The target is the Campylobacter outer membrane lipoprotein carrier protein: MRKFILIFILSLNLFGSSQLEFKTLFGDFIQTITSQDQKISYTGTLAIDKEIGAFWHYKTPATKLIYFNKKQVVIIEPELEQAIITNLKNSPDIANILQNAKKLTDNEFQTIYDDTTYNIIIENSLPKLISYEDKLGNQAIIKFTQISKNQTIDTQLLIPQIPNNYDIIAN

The starting binder is a nanobody (VHH): EVQLVESGGGLVQPGGSLTLSCAASGFTFSNYTMAWYRQAPGKKRELVAFINRLGGTYYMDSVKGRFTISRDNAKNSVYLQMNSLRAEDTAVYYCAARRSGSRVRSWGQGTLVTVSS

The predicted pose of the binder on its target:
């Protein structure tokens, strides 16, 4: 007689981690940056596909399109007719940073990237807020609203499209 | 030595209000993010609210609009005003200070809030 009950018990222990899991994320954000003298808020949308990359579409006060993939960061500034392409040895993988953040409490996670500590709040399995201090000592809070995960995203949205008349600055 | 001392907990009816206080000593209070955490019996500790050194705040969804965090750097104190209290707000509340790295620098003994009719 063979008993397979022990295999079930072992499989229950494989996923004890409380990481954020997603294939895609999409939603709105408000980013507020506070310095000693000034406070400014940006609004926009975020799209992430775990396999392709991340797209931050800043809409106010000025349009900025920021694309992250494994090899580079592309910043498009339409009002300047300019694009900046930065080829990074260690380009930030936004999806991996969110998914591998260290759990501190039931709803709070933390990760370190490029000497900056990011505190990430997750509620109901969705990211709600990221907070950090930038290298200039400014306090930053990114609040997410209307966020959803694992919905279909048009993958073309994650691919930079630079108009032919733009100045391209390569770093 | 770093010390954080919470006070203001007690027994309150649903819909009631309490103000929690946390007095800090032994560090440069104005350089820290101050936070309130809570732990209900049999539950994991959870972040309720924080206030960073320049006044930026966060509230967990279940308390947003009912709770207000504030700080007074001159008094080295952080506060949590709790209004419209509900039974699910029953917990031990802890003050915490954070700066660099991933760890809370200090925990107090906590203050018990009980919301019961």
């Amino acid at each position: 007689m063979r008993k397979f009950i022990l295999i079930f018990i072992l499989s229950l222990n494989l996923f004890g981690s409380s990481q954020l899991e997603f294939k895609t994320l999409f939603g709105d954000f408000i980013q507020t940056i506070t310095s000693q003298d000034q406070k400014i808020s940006y609004t926009g949308t975020l799209a992430i596909d775990k396999e392709i990359g991340a797209f931050w579409h800043y809409k106010t006060p000025a349009t900025k399109l920021i694309y992250f993939n494994k090899k580079q960061v592309v910043i498009i500034e339409p009002e300047l007719e300019q694009a900046i392409i930065t080829n990074l040895k260690n380009s930030p993988d936004i999806a991996n940073i969110l998914q591998n953040a260290k759990k501190l409490t039931d709803n709070e996670f933390q990760t370190i990237y490029d000497d900056t500590t990011y505190n990430i709040i997750i509620e109901n399995s969705l990211p709600k807020l990221i907070s950090y201090e930038d290298k200039l000592g400014n306090q930053a809070i990114i609040k997410f609203t209307q966020i959803s995960k694992n919905q279909t995203i048009d993958t073309q949205l994650l691919i930079p499209q630079i108009p032919n008349n733009y100045d391209i600055i390569a770093n | 030595e770093v010390q954080l001392v919470e006070s203001g907990g007690g027994l309150v009816q649903p819909g009631g209000s309490l103000t929690l206080s946390c007095a800090a000593s032994g560090f440069t209070f104005s350089n820290y993010t101050m936070a309130w955490y809570r732990q209900a019996p049999g539950k994991k500790r959870e972040l309720v609210a924080f206030i960073n050194r320049l006044g930026g705040t966060y509230y967990m969804d279940s308390v947003k609009g009912r709770f207000t965090i504030s700080r007074d750097n001159a008094k080295n104190s952080v506060y949590l005003q709790m209004n419209s209290l509900r039974a699910e707000d029953t917990a031990v509340y802890y003050c915490a200070a954070r700066r660099s790295g991933s760890r809370v620098r200090s925990w107090g003994q906590g203050t018990l809030v009980t919301v019961s009719s």

The site lies mostly on β-strands. Target residues I121, L129 and I141 form a hydrophobic patch, covered by the binder's F50 and Y58 from CDR2. Around it, binder R53, D61 and R98 form salt bridges with target E133, K128 and E108, respectively, while the framework hydrogen-bonds to the target loop at D106 and N107.

All structures and effects on binding described here come from a structure prediction model, not from laboratory measurement. Numbering is sequential along each chain, with no antibody scheme, and residues are the binder's unless assigned to the target. Each variant is compared with the parent, the best design so far.

## Variant 1: R53H and R98Y

R53H in CDR2 and R98Y in CDR3 together come out behind in the prediction. The arginines pair with target E133 and E108, and neither replacement offers a dependable positive charge. Lost salt bridges are a plausible cause, but the variant cannot be placed reliably and neither substitution can be singled out.

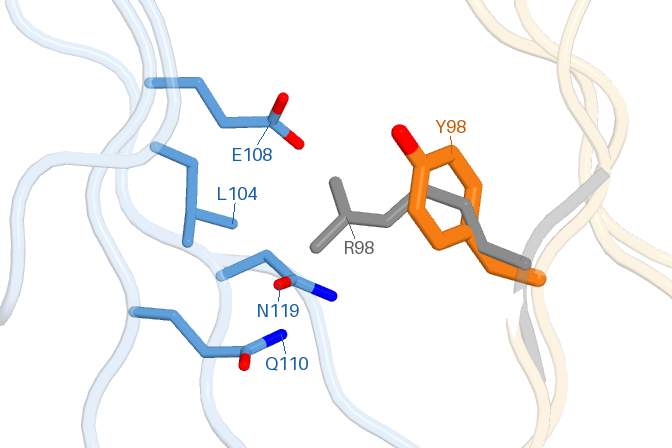
R98Y overlaid on the parent's pose near target E108 and N119, with the old side chain gray, the new one orange and target residues blue. Only one of the repeated predictions is pictured each time, with dashes for its possible hydrogen bonds; some don't hold up in repeat predictions, and the text doesn't count them.

## Variant 2: R98K

R98K alone leaves predicted binding about the same. Lysine keeps the salt bridge to target E108, and framework Y37 gains packing against that glutamate. Either positive side chain seems adequate in this setting, and the starting design remains the parent.

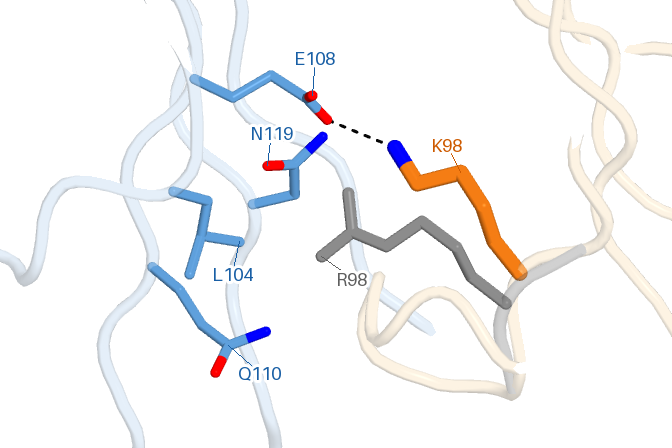
R98K beside target L104, E108, Q110 and N119.

## Variant 3: S100N and S102G

With two CDR3 substitutions, S100N and S102G, the nanobody is predicted to bind more tightly. S100 has no consistent partner, whereas the longer asparagine rests against target E133. Position 102 gives up its backbone hydrogen bond to target Q110 and only skims the surface. Added reach, a more flexible loop or both could be responsible. This variant becomes the parent.

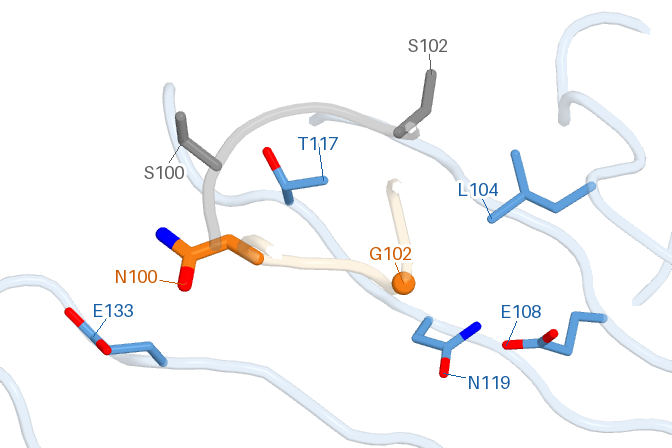
S100N and S102G near target E108, N119 and E133, with the old binder overlaid on the new pose.

## Variant 4: G101H and G102Y

Introducing G101H and G102Y in CDR3 is expected to hurt badly. In the parent, the G101 backbone hydrogen-bonds to target Q110, and G102 lies close to the surface. The variant has no trustworthy pose. Two rings may crowd this space, or the loop may need a conformation that favors glycine.

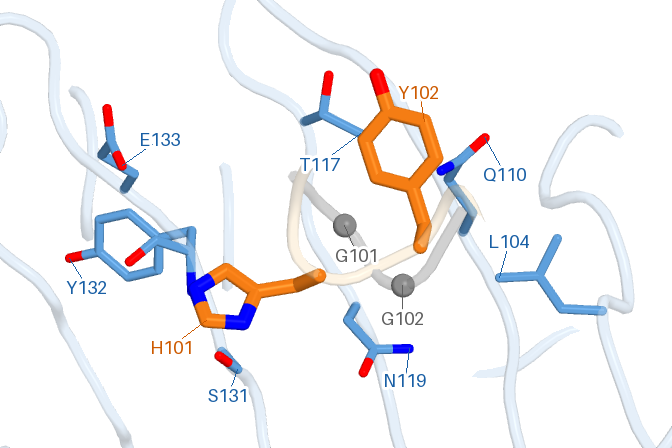
G101H and G102Y overlaid on the parent's pose near target Q110, T117 and N119.

## Variant 5: T33Y

The CDR1 substitution T33Y gives a variant predicted to bind more weakly. Threonine only grazes target Q139, while tyrosine both lies against it and hydrogen-bonds to it. These added contacts do not explain the loss, and T33 stays.

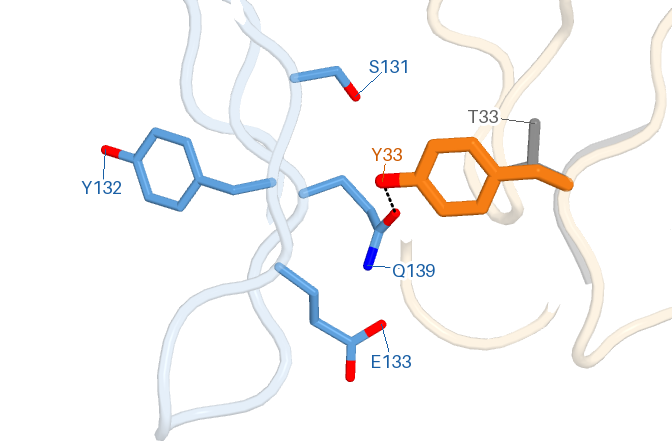
T33Y beside target S131, Y132, E133 and Q139.

## Variant 6: Y58W

Y58W in CDR2 falls behind in the prediction. Tryptophan still covers target I121 and L129 but loses the hydrogen bond to target E123, and Y37, F50 and R98 each shed a contact. Tyrosine probably suits this edge of the patch because its ring covers the hydrophobic residues while its hydroxyl can reach the acid.

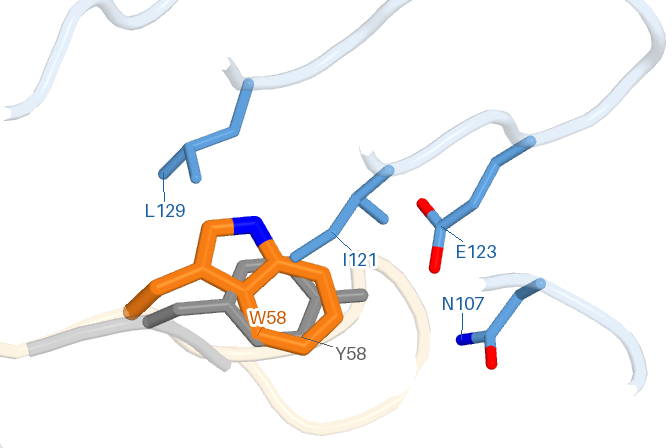
Y58W beside target I121, E123 and L129.

## Variant 7: L54G

Removing a CDR2 side chain with L54G is expected to hurt. Leucine sits against target T34, S35 and Q139, a surface that glycine scarcely reaches. T57 gains a backbone hydrogen bond to target K143, but K44 and F50 lose some packing. Even this polar surface seems to reward a side chain that covers it.

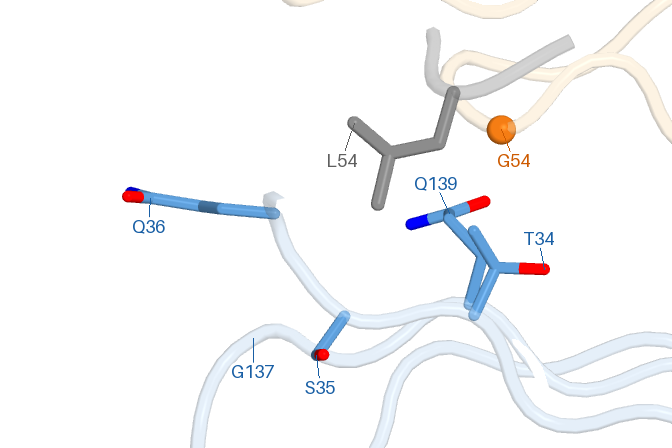
L54G beside target T34, S35 and Q139.

## Variant 8: R103K

R103K in CDR3 makes no appreciable difference to the prediction. Arginine and lysine both merely brush target L104 and Q110, so there is apparently little here for a conservative substitution to alter. The parent keeps R103.

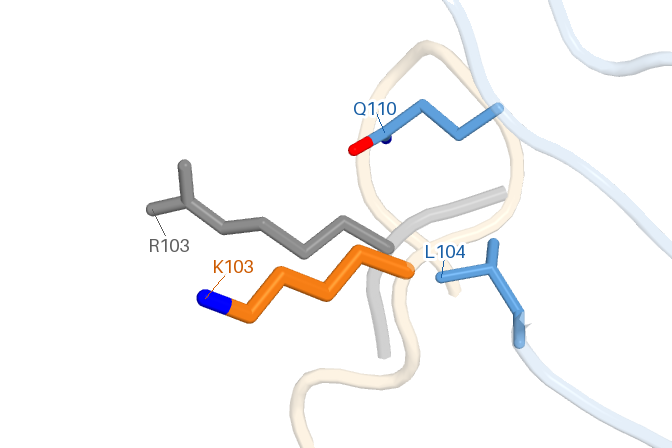
R103K beside target L104 and Q110.

## Variant 9: L54I and N100S

Combining L54I with the reversion N100S puts the variant far behind in the prediction. One substitution moves the branch point of the side chain lying on target T34 and S35, and the other shortens the residue touching target E133. With no reliable pose, this variant alone cannot tell us which matters.

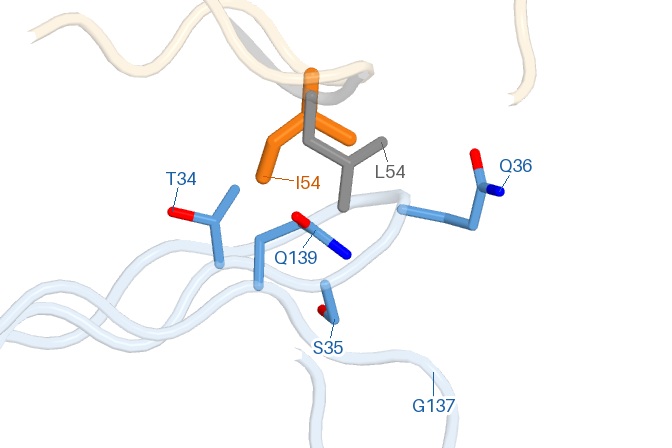
L54I overlaid on the parent's pose near target T34, S35 and Q139.

## Variant 10: L54G and Y58R

The CDR2 pair L54G and Y58R is predicted to bind far more weakly, and its placement is uncertain. L54G is already unfavorable alone. Arginine plausibly adds to the cost by putting a charge where the tyrosine ring covers target I121 and L129.

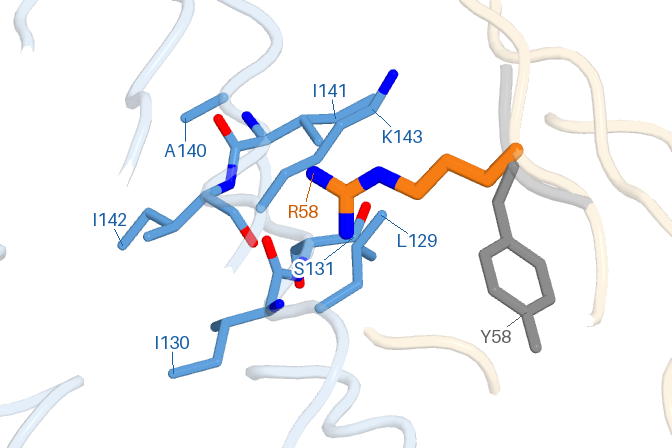
Y58R overlaid on the parent's pose near target L129, I141 and K143.

## Variant 11: G101S

G101S in CDR3 comes out ahead in the prediction. Position 101 trades its backbone hydrogen bond to target Q110 for packing against target T117. Target E133 also changes partners, forming its salt bridge with R99 in place of R53. T57 gains a backbone hydrogen bond to target K143, while F50 and L54 lose some packing. The small side chain may settle CDR3 in a way that brings R99 to the glutamate. This is the new parent.

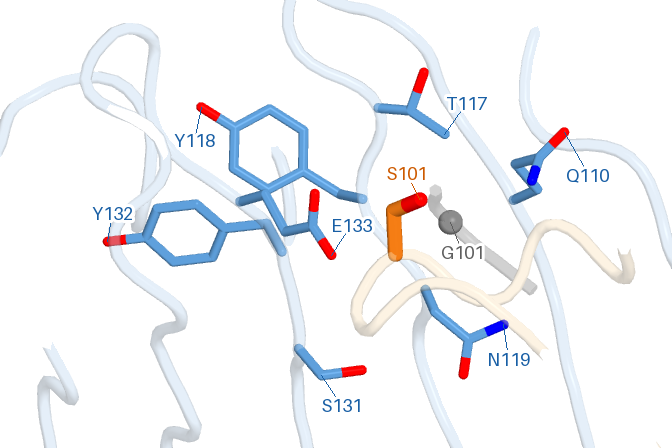
G101S beside target Q110, T117, N119 and E133.

## Variant 12: T33Y with S101 present

On this parent, T33Y is again expected to hurt. The tyrosine now hydrogen-bonds to target N119, but target E133 returns from R99 to R53, and T57 loses its bond to target K143. Since tyrosine fares poorly in both backgrounds, its bulk may be awkward here whichever hydrogen bond it finds.

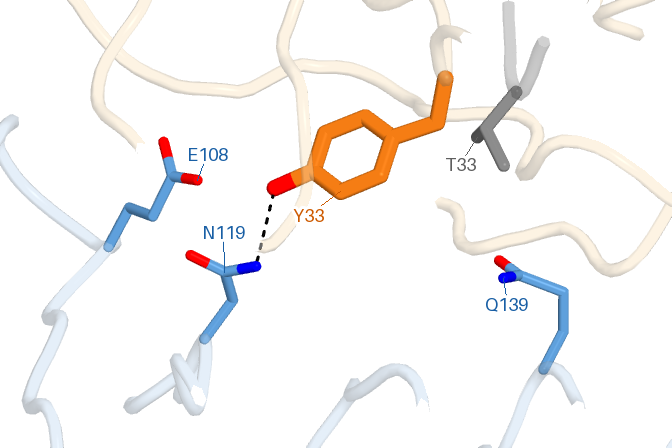
T33Y beside target E108, N119 and Q139.

## Variant 13: R98K with S101 present

With R98K, the current parent is predicted to bind far more weakly. Lysine preserves the salt bridge to target E108, yet R99 lets go of target E133 and N100 loses its backbone hydrogen bond to target S131. Arginine may help support the present CDR3 arrangement. That would explain why the same substitution is neutral in the starting design, which has no R99 bridge to lose.

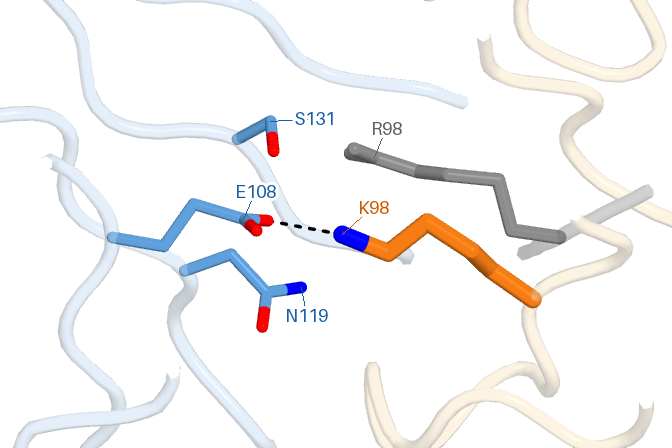
R98K beside target E108, N119 and S131.

## Variant 14: R53K

R53K in CDR2 lands far behind in the prediction. Like arginine, lysine lies against target Q139, but it also forms a salt bridge with target E133. R99 loses that glutamate, and T57 loses its bond to target K143. The new bridge appears to displace a more valuable one.

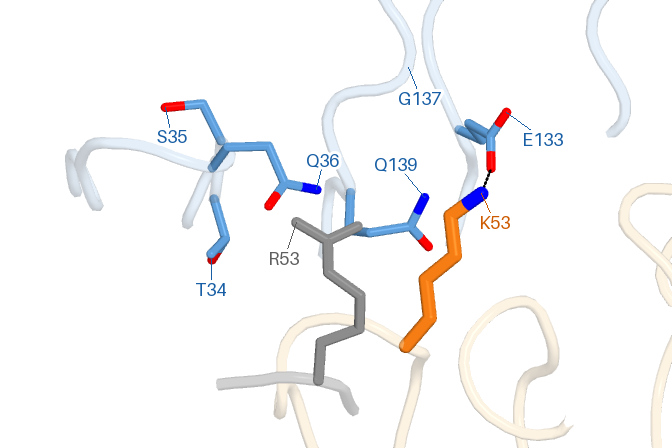
R53K beside target S35, E133 and Q139.

## Variant 15: L54G and R98K

Together, L54G and R98K are expected to hurt greatly. Glycine gives up leucine's packing against target T34 and its backbone hydrogen bond to target K39. Lysine holds target E108, but target E133 again passes from R99 to R53. Each substitution has been unfavorable alone, so both may contribute.

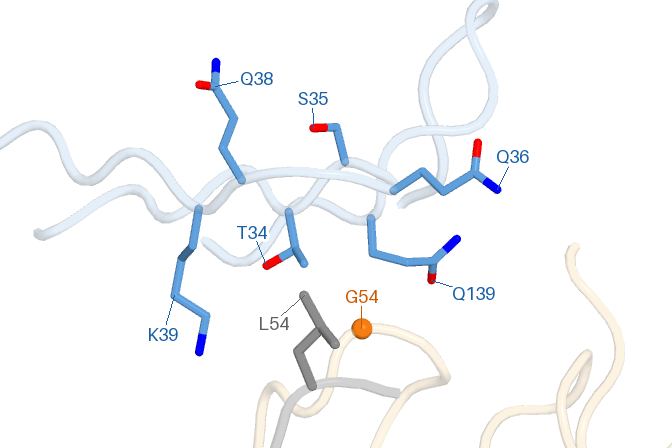
L54G beside target T34, K39 and Q139.

## Variant 16: N100S

The single reversion N100S is predicted to bind much more weakly. In this parent, N100 hydrogen-bonds through its backbone to target S131 and E133, and through its side chain to the backbone of target Y132 and A140. Serine keeps only a glancing contact with target E133, and the R99 salt bridge disappears. Asparagine's amide, both donor and acceptor, seems to fasten CDR3 to the strands in a way the shorter serine cannot.

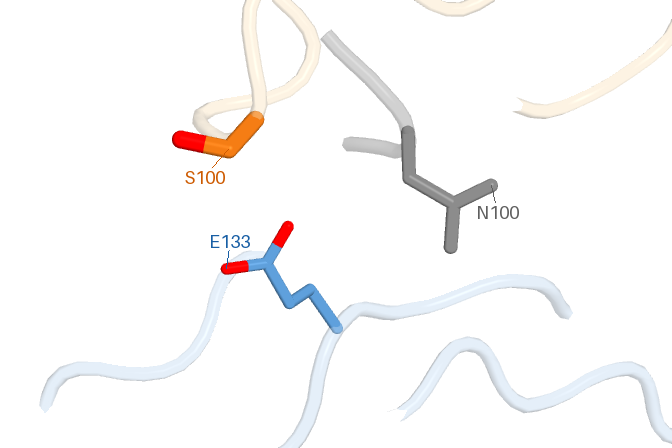
N100S beside target E133, with the old binder overlaid on the new pose.

## Variant 17: L54I

L54I by itself comes out level in the prediction, and leucine is retained. Isoleucine still rests on target T34 and replaces the backbone hydrogen bond to target K39 with packing. This tolerance points to N100S as the likelier problem in variant 9, although the parents differ.

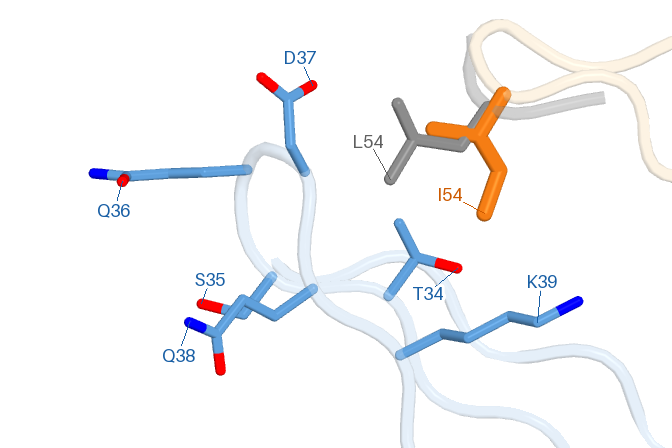
L54I beside target T34, S35 and K39.

## Variant 18: G56E

G56E in CDR2 is expected to help. Glycine hardly reaches target K39, whereas glutamate forms a salt bridge with it and lies against target T32. The gain probably comes from engaging a nearby positive charge while the other contacts hold. The substitution is kept.

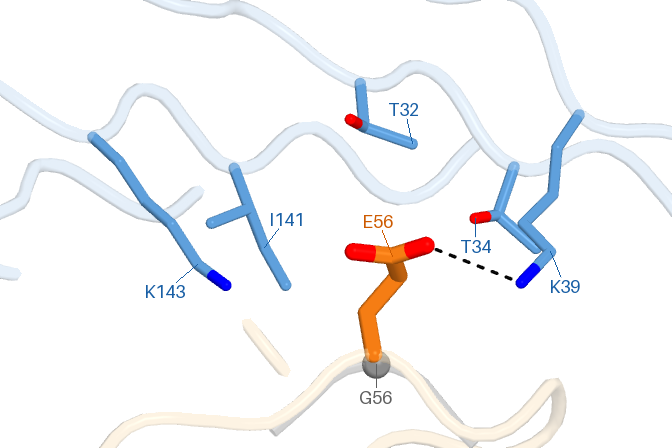
G56E beside target T32, T34 and K39.

## The final design

The best design is variant 18, which carries G56E, S100N, G101S and S102G. It comes out far ahead of the start in the prediction, with a confidently modelled interface.

Its sequence is: EVQLVESGGGLVQPGGSLTLSCAASGFTFSNYTMAWYRQAPGKKRELVAFINRLGETYYMDSVKGRFTISRDNAKNSVYLQMNSLRAEDTAVYYCAARRNSGRVRSWGQGTLVTVSS

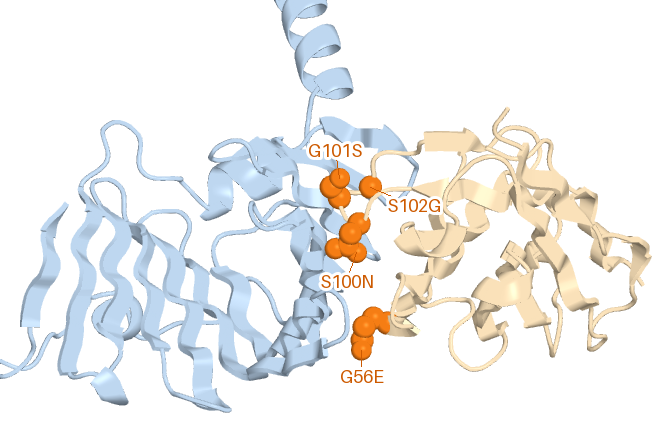
The whole final complex, with the target pale blue, the binder pale orange and side chains that differ from the start as orange spheres.

## What this target wants

The predictions favor aromatic cover for the target's I121, L129 and I141, supplied by F50 and by a tyrosine at 58 that also reaches target E123. Elsewhere in CDR2 they favor arginine at 53, leucine or isoleucine at 54 against target T34, and glutamate at 56 opposite target K39. Framework Y37, R45, L47 and D61 add polar contacts, though these positions and F50 are untested by substitution.

In CDR3, the favored arrangement has R98 paired with target E108, R99 paired with target E133, and asparagine at 100 bonded to the target backbone. Small residues follow: serine at 101, against target T117, and glycine at 102, whose separate contribution is unknown.

The predictions argue against tyrosine at 33, glycine at 54, tryptophan at 58, serine at 100, and rings at 101 and 102 together. Once R99 engages target E133, even lysine for arginine at 53 or 98 is expected to be very costly, so a substitution that keeps or adds a local contact still has to be judged by what it does to its neighbors.